Scientist: The target is a bacterial anti-sigma factor antagonist: MNIQVTPLDQDGNIIGLTFEGRLDAASREMAKAELHRQLATPATTLVIDMSGIPFVDSSGLSALVSGLRVAREQGKDIVLVHPNKQAQMIFDLTMMDRVFSIYPSMEVALEHLHAS

The starting nanobody, numbered sequentially: QVQLVESGGGLVQAGGSLRLSCAASGYTGDLEVTGWYRQAPGKERELVAGINALFDRIYYADSVKGRFTISRDNAKNTVYLQMNSLKPEDTAVYYCAAVPDVSELTRYWGQGTQVTVSS

The predicted pose of the binder on its target:
């Protein structure tokens, strides 16, 4: 699992996180730690680009859930971009697709975030 | 093992009301995700209403918003679906579903209860 951090606006309010590799038990603690690290910054929104994630299991989902809980406690948000079909099935099964804002692309996500 | 038992289905005239209940057993904690699905003849099973208790989120399908209300009683591990202003299009088998712990990625199903709305 590799995670690339990219500011998505000039003020540092929106931070992009590009995940590459499996989101599973081997990557859970790294993913959780990076989400928590970014939520400790002034950023108000984290945008997770999931296009590089081929597989999500229960341990990987727990990292995303942990990140969102911490974000919501601070009045912040985590949005998801471009999950594959397997990840979408996991979100549907757990109704996390009704909790996360999920967008088909980074462009669509930024459009919604700038309109709000 | 988690078991879900639905009750409260039946035959009702259009405009009427029914209250479905789903009792959960075999789990000692609070259920993290619960919901009601329905399947009409020749159609795929669809999510009608759901509760994600981890994030205090309630979902309703557009076709039932304003008419159906999902609720839960944690002390009884029971989920309810109050169905008002019923339409013939609501005729289906209604299934309770639960994901007790989202980190286990297992959704349990009840046996279903028939709801028939006559015109």
């Amino acid at each position: 699992m590799n995670i690339q951090v990219t500011p998505l606006d000039q003020d540092g309010n929106i931070i992009g996180l590009t995940f590459e590799g499996r989101l599973d038990a081997a990557s859970r603690e790294m993913a959780k730690a990076e989400l928590h690290r970014q939520l400790a910054t002034p950023a108000t929104t984290l945008v997770i680009d999931m296009s590089g994630i081929p597989f999500v299991d229960s341990s990987g989902l727990s990292a995303l859930v942990s990140g969102l809980r911490v974000a919501r406690e601070q009045g912040k948000d985590i949005v998801l971009v471009h999950p594959n079909k397997q990840a979408q099935m996991i979100f549907d099964l757990t109704m996390m697709d009704r909790v996360f804002s999920i967008y088909p692309s980074m462009e669509v996500a930024l459009e919604h975030l700038h309109a709000s | 093992q988690v078991q879900l038992v639905e009750s409260g289905g039946g035959l009702v005239q259009a405009g009427g009301s029914l209250r479905l209940s789903c009792a959960a057993s075999g789990y000692t904690g609070d259920l993290e995700v619960t919901g009601w699905y329905r399947q009409a003849p020749g159609k795929e099973r669809e999510l009608v209403a759901g509760i994600n208790a981890l994030f205090d989120r309630i979902y309703y399908a557009d076709s039932v918003k304003g008419r159906f209300t999902i609720s839960r009683d944690n002390a009884k591990n029971t989920v309810y679906l109050q169905m008002n202003s019923l339409k013939p299009e609501d005729t289906a088998v209604y299934y309770c579903a639960a994901v007790p712990d989202v980190s286990e990625l297992t959704r349990y199903w009840g046996q279903g209860t028939q709801v028939t709305v006559s015109s």

Colleague: All the structures and binding changes here are computed predictions, not experimental observations.

Scientist: The first trial changes the binder's Leu105 to Ile and Arg107 to Val, both in CDR3. What happens?

Colleague: Predicted affinity is much lower. Originally, Leu105 rests against target Ser58, Ile90 and Leu93, while Arg107 forms a salt bridge with target Asp92 and touches Leu93. The variant cannot be placed reliably. Valine has no charge to pair with Asp92, though either mutation could be responsible.

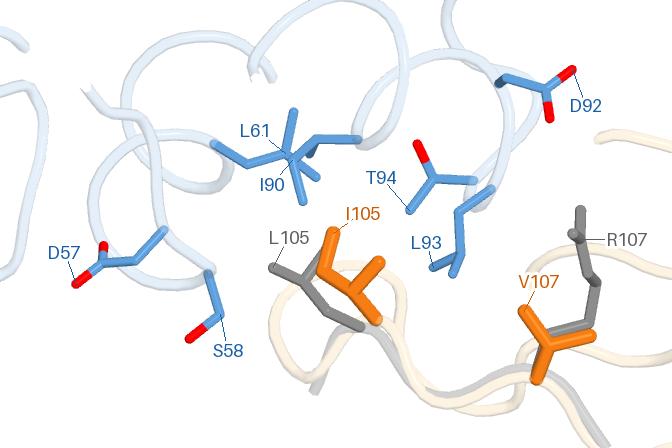
Leu105 to Ile and Arg107 to Val near target Ile90, Asp92 and Leu93, with old side chains gray, new ones orange and target residues blue. These views use one predicted model apiece and draw its polar contacts as dashes; the discussion ignores those that don't recur across predictions.

Scientist: What about Asn52 to His and Phe55 to Asn in CDR2, with Val102 to Ile and Ser103 to Gly in CDR3?

Colleague: That set is predicted to be very damaging, leaving no dependable pose. Binder Phe55 normally lies against target Val65, Leu68, Arg69, Met96 and Val99, a largely greasy patch that small, polar asparagine would probably cover poorly. The other mutations alter residues touching target Val99, Thr94 and Ser58, so the cause is unresolved.

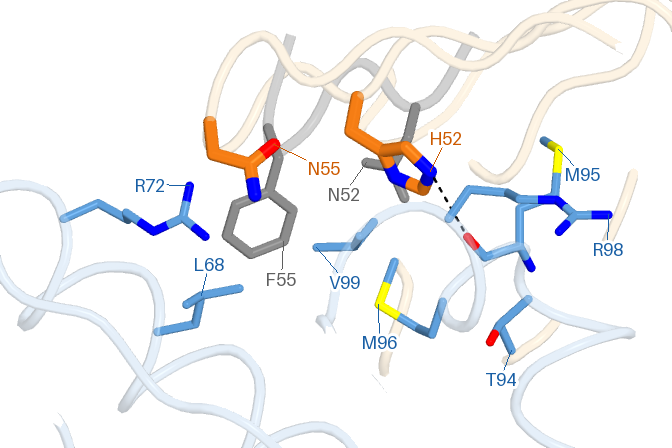
Phe55 to Asn and Asn52 to His, with target Leu68, Met96 and Val99.

Scientist: Suppose binder Leu105 goes to Phe and Arg107 to Tyr.

Colleague: The variant is predicted to bind far more weakly, and its position is uncertain. Phenylalanine may crowd the spot beside target Ile90 and Leu93, and tyrosine cannot form the salt bridge to Asp92.

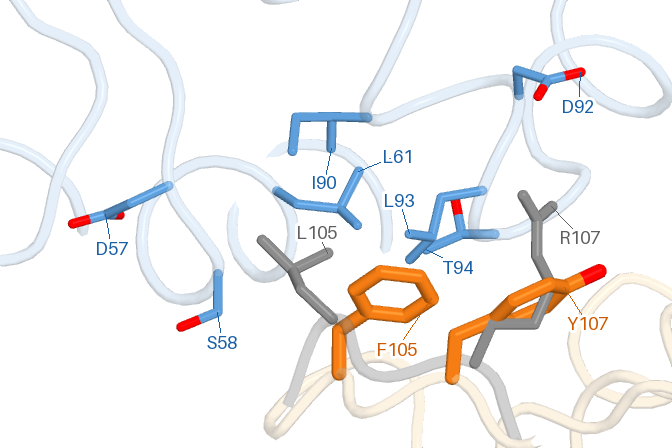
Leu105 to Phe and Arg107 to Tyr, overlaid on the earlier pose near target Ile90, Asp92 and Leu93.

Scientist: And binder Arg107 to Ile alone?

Colleague: It is predicted to be severely deleterious. This mutation by itself leaves the complex without a reliable arrangement. Isoleucine could in principle touch target Leu93, so I infer that the charged pairing with Asp92 is the important loss.

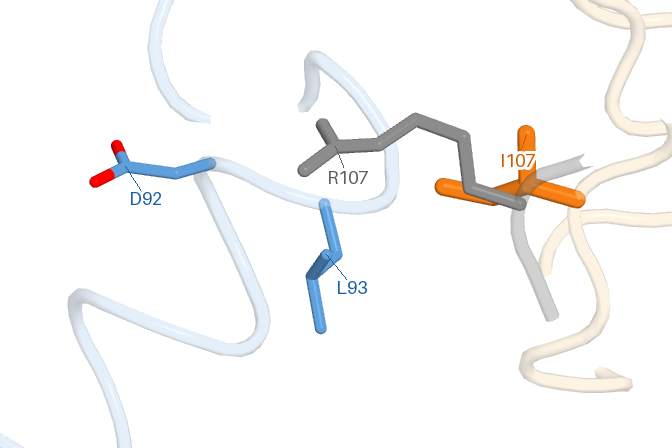
Arg107 to Ile beside target Asp92 and Leu93.

Scientist: How does the binder's Val99 to Glu, in CDR3, fare?

Colleague: Predicted affinity is lower. The valine only grazes target Leu93, whereas glutamate leans on Thr94, and binder Tyr37 picks up target Met95. Those added contacts don't explain the decline, though an unpaired charge beside a hydrophobic surface may be costly.

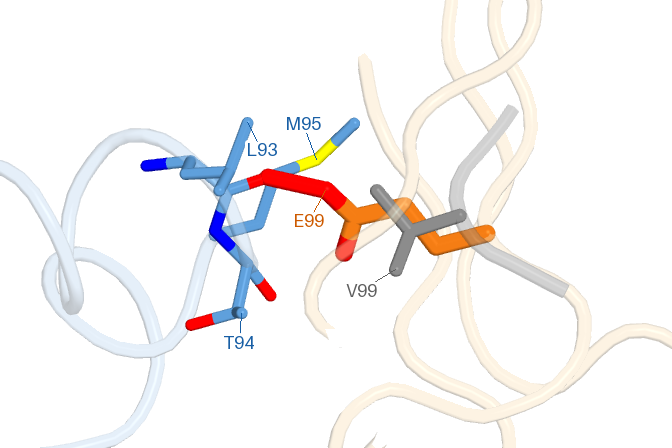
Binder Val99 to Glu, with target Leu93, Thr94 and Met95.

Scientist: What does the binder make of Phe55 to Gln with Leu105 to Ile?

Colleague: Much weaker binding is predicted, with no trustworthy pose. Glutamine removes the ring from the patch around target Val65 and Met96, and isoleucine reshapes the side chain facing Ile90 and Leu93. Either could matter. We still have the starting design as the template, our running best.

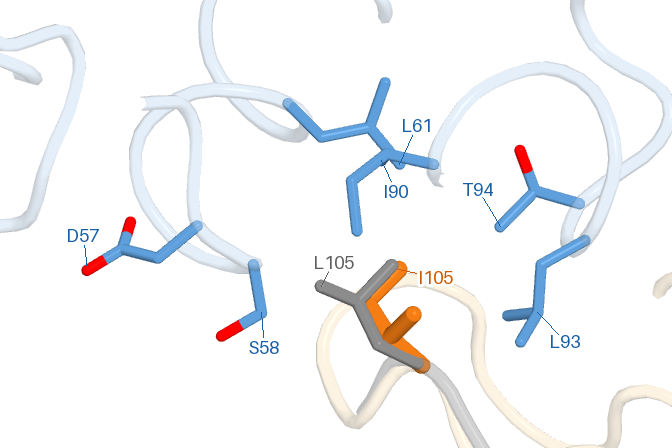
Leu105 to Ile, overlaid on the earlier pose near target Ser58, Ile90 and Leu93.

Scientist: What about the binder's Tyr59 to Asn, in CDR2?

Colleague: That is predicted to be beneficial, and it becomes the template. Tyrosine lies against target Arg98, while asparagine touches Met95, and the binder shifts. Binder Asn52 trades target Val99 for a hydrogen bond to the Thr94 backbone, and binder Phe55 trades Leu68 for Leu61. Framework Leu47 reaches target Arg98, while binder Val33 eases off Met95. The gain may come from this reseating more than from asparagine itself.

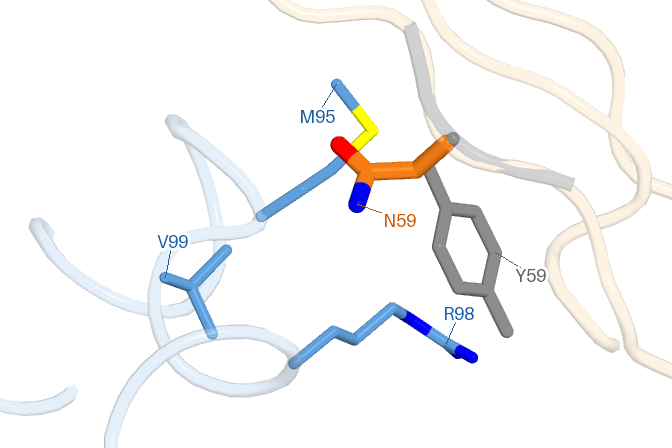
Tyr59 to Asn, with the old binder overlaid on the new pose near target Met95, Arg98 and Val99.

Scientist: On that template, how do Leu54 to Glu and Ser103 to Phe do?

Colleague: They are predicted to be highly damaging, and no convincing pose emerges. Binder Leu54 only brushes target Ser58, and Ser103 has no lasting contact, so lost contacts explain little. The added charge or bulk may fit badly.

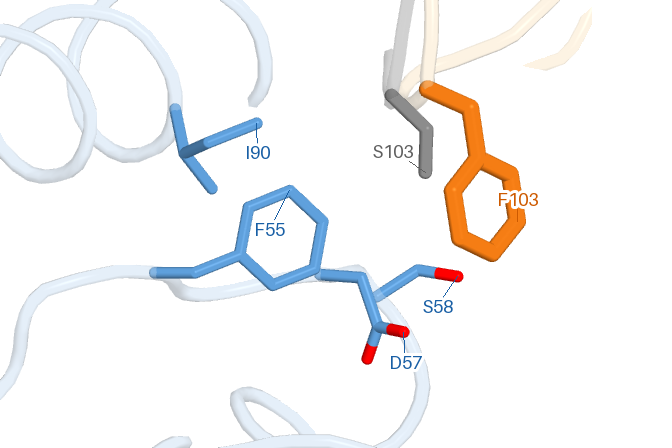
Ser103 to Phe, overlaid on the earlier pose near target Asp57, Ser58 and Ile90.

Scientist: And binder Val33 to Arg, in CDR1?

Colleague: Predicted affinity falls sharply. Valine sits just within reach of target Leu93, Thr94 and Met95, and with arginine the binder has no reliable placement. A long, charged side chain probably suits this uncharged stretch poorly.

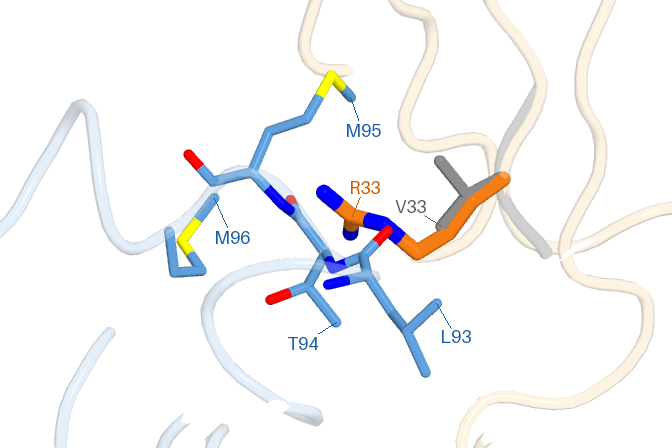
Val33 to Arg, overlaid on the earlier pose near target Leu93, Thr94 and Met95.

Scientist: Suppose we return binder Asn59 to Tyr and also change CDR3's Glu104 to Gly.

Colleague: That variant is predicted to bind more weakly. Tyrosine goes back to target Arg98, and the pose shifts again. Earlier contacts with target Met95, Val99 and Leu68 return, but binder Asn52 loses its bond to Thr94, and binder Phe55 leaves Leu61 and Ser62. Position 104 has no persistent contact either way. This looks like the earlier reseating undone, although glycine may contribute.

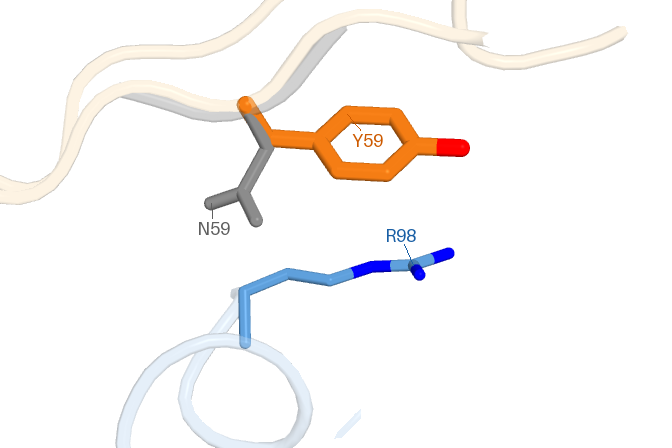
Asn59 to Tyr, with the old binder overlaid on the new pose near target Arg98.

Scientist: What happens with the binder's Arg57 to Leu, in CDR2, and Val102 to Leu?

Colleague: The pair is predicted to be advantageous and is carried forward. Leu57 keeps arginine's contact with target Met96 but gives up Val99. Leu102 adds target Ser58 and Leu93 to valine's Ile90 and Thr94. Binder Phe55 gains a backbone hydrogen bond to target Arg69, while Asn59 loses hold of Met95. Broader hydrophobic packing could help, as could removing a positive charge from an arginine-rich neighborhood.

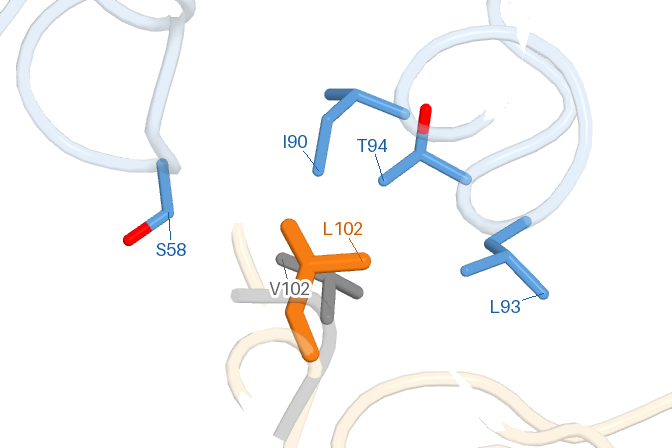
Val102 to Leu among target Ser58, Ile90, Leu93 and Thr94.

Scientist: From there, what about binder Val33 to Tyr and Leu57 to Gln?

Colleague: Predicted affinity is far lower, and the pose becomes uncertain. Tyrosine may be too large where valine skims target Leu93, Thr94 and Met95. Glutamine also replaces the hydrophobic partner of target Met96 with a polar one.

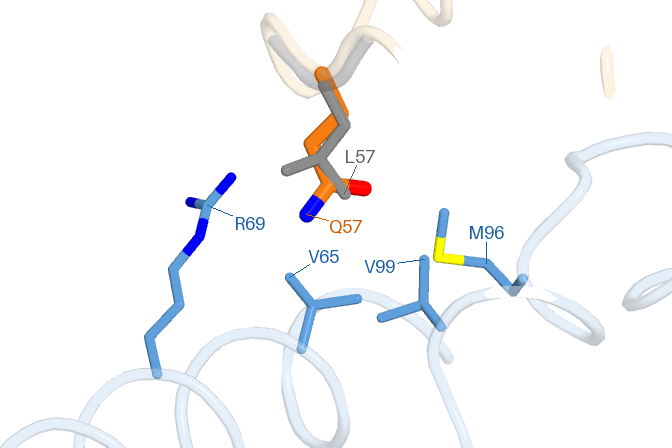
Leu57 to Gln, overlaid on the earlier pose near target Val65, Arg69 and Met96.

Scientist: How about Ile51 to Leu in CDR2, with Arg107 to Lys?

Colleague: Together they are predicted to be strongly deleterious. Binder position 51 hardly reaches target Met95 with either residue. Lysine still touches target Leu93, but loses both the salt bridge to Asp92 and arginine's hydrogen bond to that residue's backbone. Binder Val33 gains target Thr94. Ile51 to Leu may play a part, but I suspect that positive charge alone cannot replace arginine's reach and multiple hydrogen-bond donors.

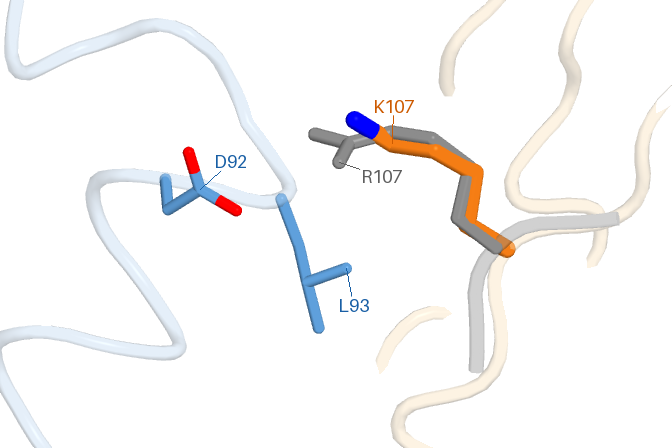
Arg107 to Lys beside target Asp92 and Leu93.

Scientist: And the binder's Phe55 to Tyr with Asn59 to Tyr?

Colleague: This variant is predicted to bind more tightly and becomes the template. Tyr55 keeps target Leu61, Ser62, Val65 and the backbone bond to Arg69, adds Met96, and hydrogen-bonds to the Ser58 backbone. Tyr59 settles against target Arg98, which asparagine scarcely reached. Since Tyr59 fares worse in earlier comparisons, the new hydroxyl at 55 is a plausible source of the gain, but it isn't tested alone.

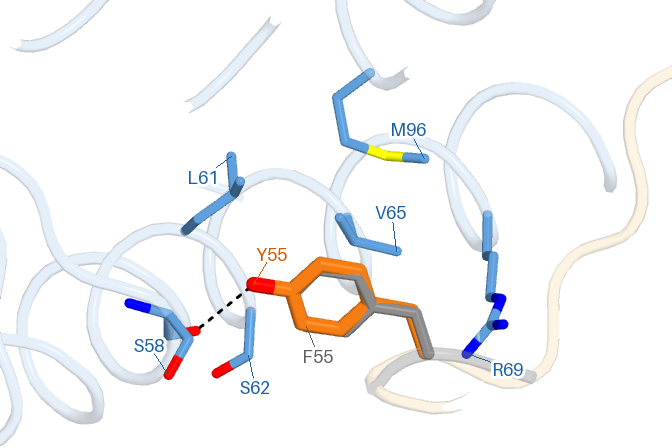
Binder Phe55 to Tyr, with target Ser58, Leu61, Ser62, Val65, Arg69 and Met96.

Scientist: What if the binder takes Gly50 to Lys, Leu57 to His and Tyr59 to Phe in CDR2, plus Val99 to Ile?

Colleague: The prediction is much weaker binding, without a credible pose. In the template, these positions adjoin target Met95, Met96, Arg98 and Leu93, respectively. Lysine adds bulk and charge where glycine has no side chain, but no single mutation can be blamed.

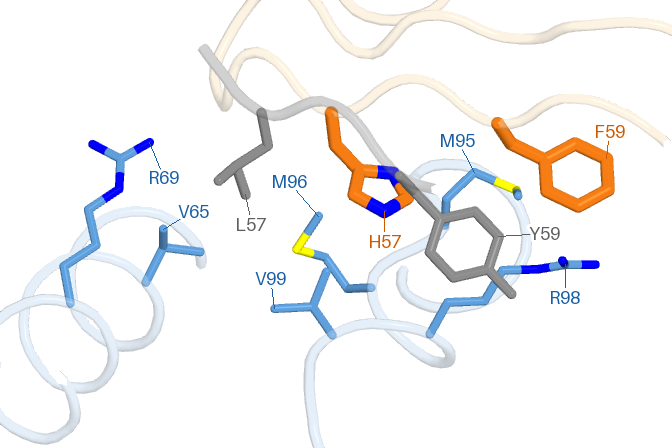
Leu57 to His and Tyr59 to Phe, with target Arg69, Met96 and Arg98.

Scientist: What about binder Gly50 to Glu with Leu102 to Asn?

Colleague: That is predicted to be very damaging. Glu50 does contact target Met95 and forms a salt bridge with Arg98, but Asn102 loses leucine's hold on Ser58, Ile90, Leu93 and Thr94. Binder Leu47, Tyr55 and Leu57 also lose target Met95, Leu61 and Met96, respectively, while Val33 gains Thr94 and Leu105 gains Ile90. The new salt bridge apparently cannot offset the lost packing.

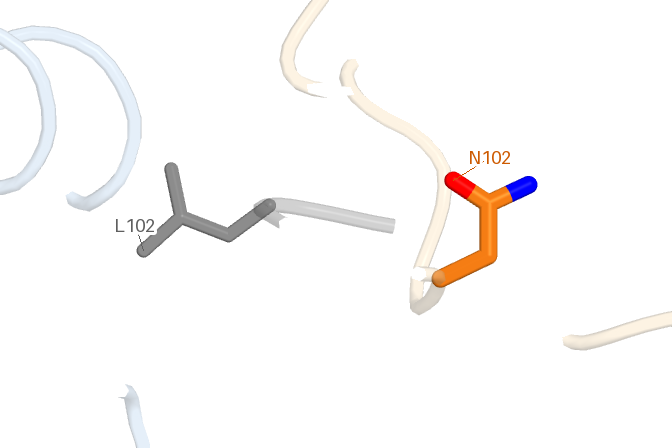
Leu102 to Asn, with the old binder overlaid on the new pose and no target residue near enough to draw.

Scientist: And binder Val33 to Leu with Leu102 to Val?

Colleague: The combination is predicted to be neutral, so the template stays. Leu33 adds target Thr94 to valine's Met95 contact. Val102 keeps only Thr94, and binder Val99 leaves target Leu93. The effects may cancel, or leucine's wider reach at 102 may be dispensable.

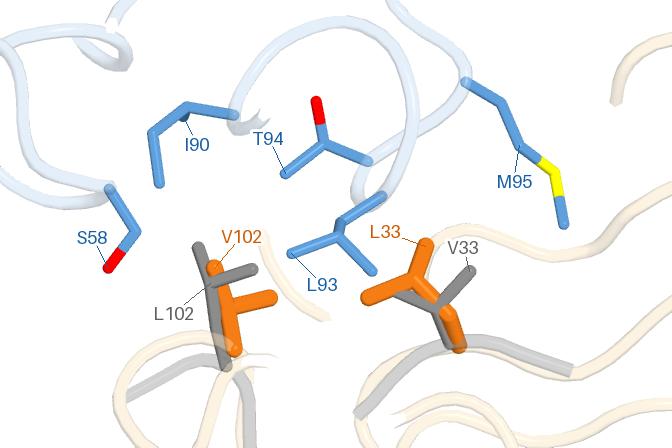
Leu102 to Val and Val33 to Leu near target Ile90, Leu93, Thr94 and Met95.

Scientist: What comes of Thr34 to Ser in CDR1, with Tyr59 to Trp, Leu102 to Val and Thr106 to Lys?

Colleague: Predicted affinity is higher, and all four are kept. Binder Ser34, like threonine, only grazes target Met95, and Trp59 takes over tyrosine's contact with Arg98. Val102 again keeps just Thr94, and Lys106 comes to the edge of Leu93. Binder Asp56 gains a backbone hydrogen bond to target Arg69, while binder Val99 leaves Leu93. A broader ring against Arg98 might help, but the credit can't be assigned.

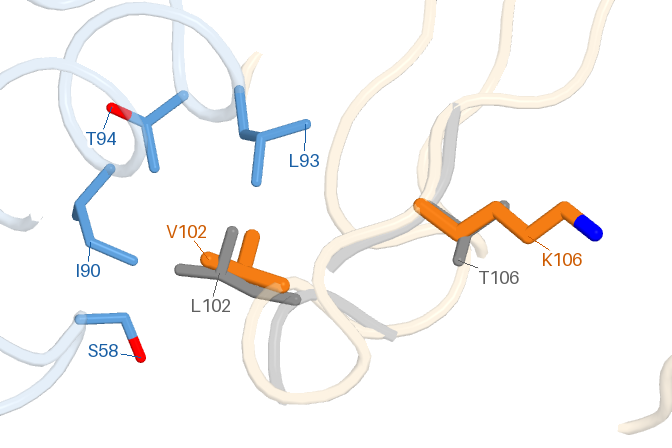
Leu102 to Val and Thr106 to Lys, with target Ser58, Ile90, Leu93 and Thr94.

Scientist: Which design is best overall?

Colleague: That last one. It is predicted to bind far more tightly than the start, with a confidently modelled interface. Its net mutations are Thr34 to Ser, Phe55 to Tyr, Arg57 to Leu, Tyr59 to Trp and Thr106 to Lys.

Its sequence is: QVQLVESGGGLVQAGGSLRLSCAASGYTGDLEVSGWYRQAPGKERELVAGINALYDLIWYADSVKGRFTISRDNAKNTVYLQMNSLKPEDTAVYYCAAVPDVSELKRYWGQGTQVTVSS

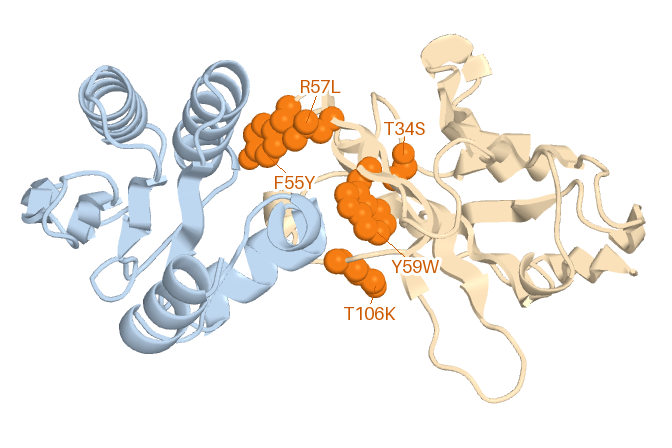
The whole final complex, with the target pale blue, the binder pale orange and side chains that differ from the start as orange spheres.

Scientist: So what does this target want from a binder?

Colleague: The predictions favor hydrophobic packing secured by well-placed polar bonds. Binder Arg107 pairs with target Asp92, and every variant replacing it fares far worse, even with lysine. At binder position 55 they favor an aromatic ring over target Leu61, Val65 and Met96, with tyrosine also bonding to the Ser58 backbone. Binder Asn52 bonds to the target's Thr94 backbone, and the binder's backbone at 55 and 56 engages target Arg69.

Around these, the favored binder residues are leucine at 57 against target Met96, leucine at 105 against Met89 and Leu93, and valine or leucine at 33 and 102, near Met95 and Thr94. Framework Leu47 covers target Met95 and Arg98. Binder position 59 depends on context: asparagine helps early, but the best design sets tryptophan against Arg98.

The predictions argue against arginine at binder position 33 and glutamate at 99. Less certainly, because those mutations come in combinations, they disfavor polar amides at 55, 57 and 102, replacements for Leu105, and long charged side chains in place of Gly50.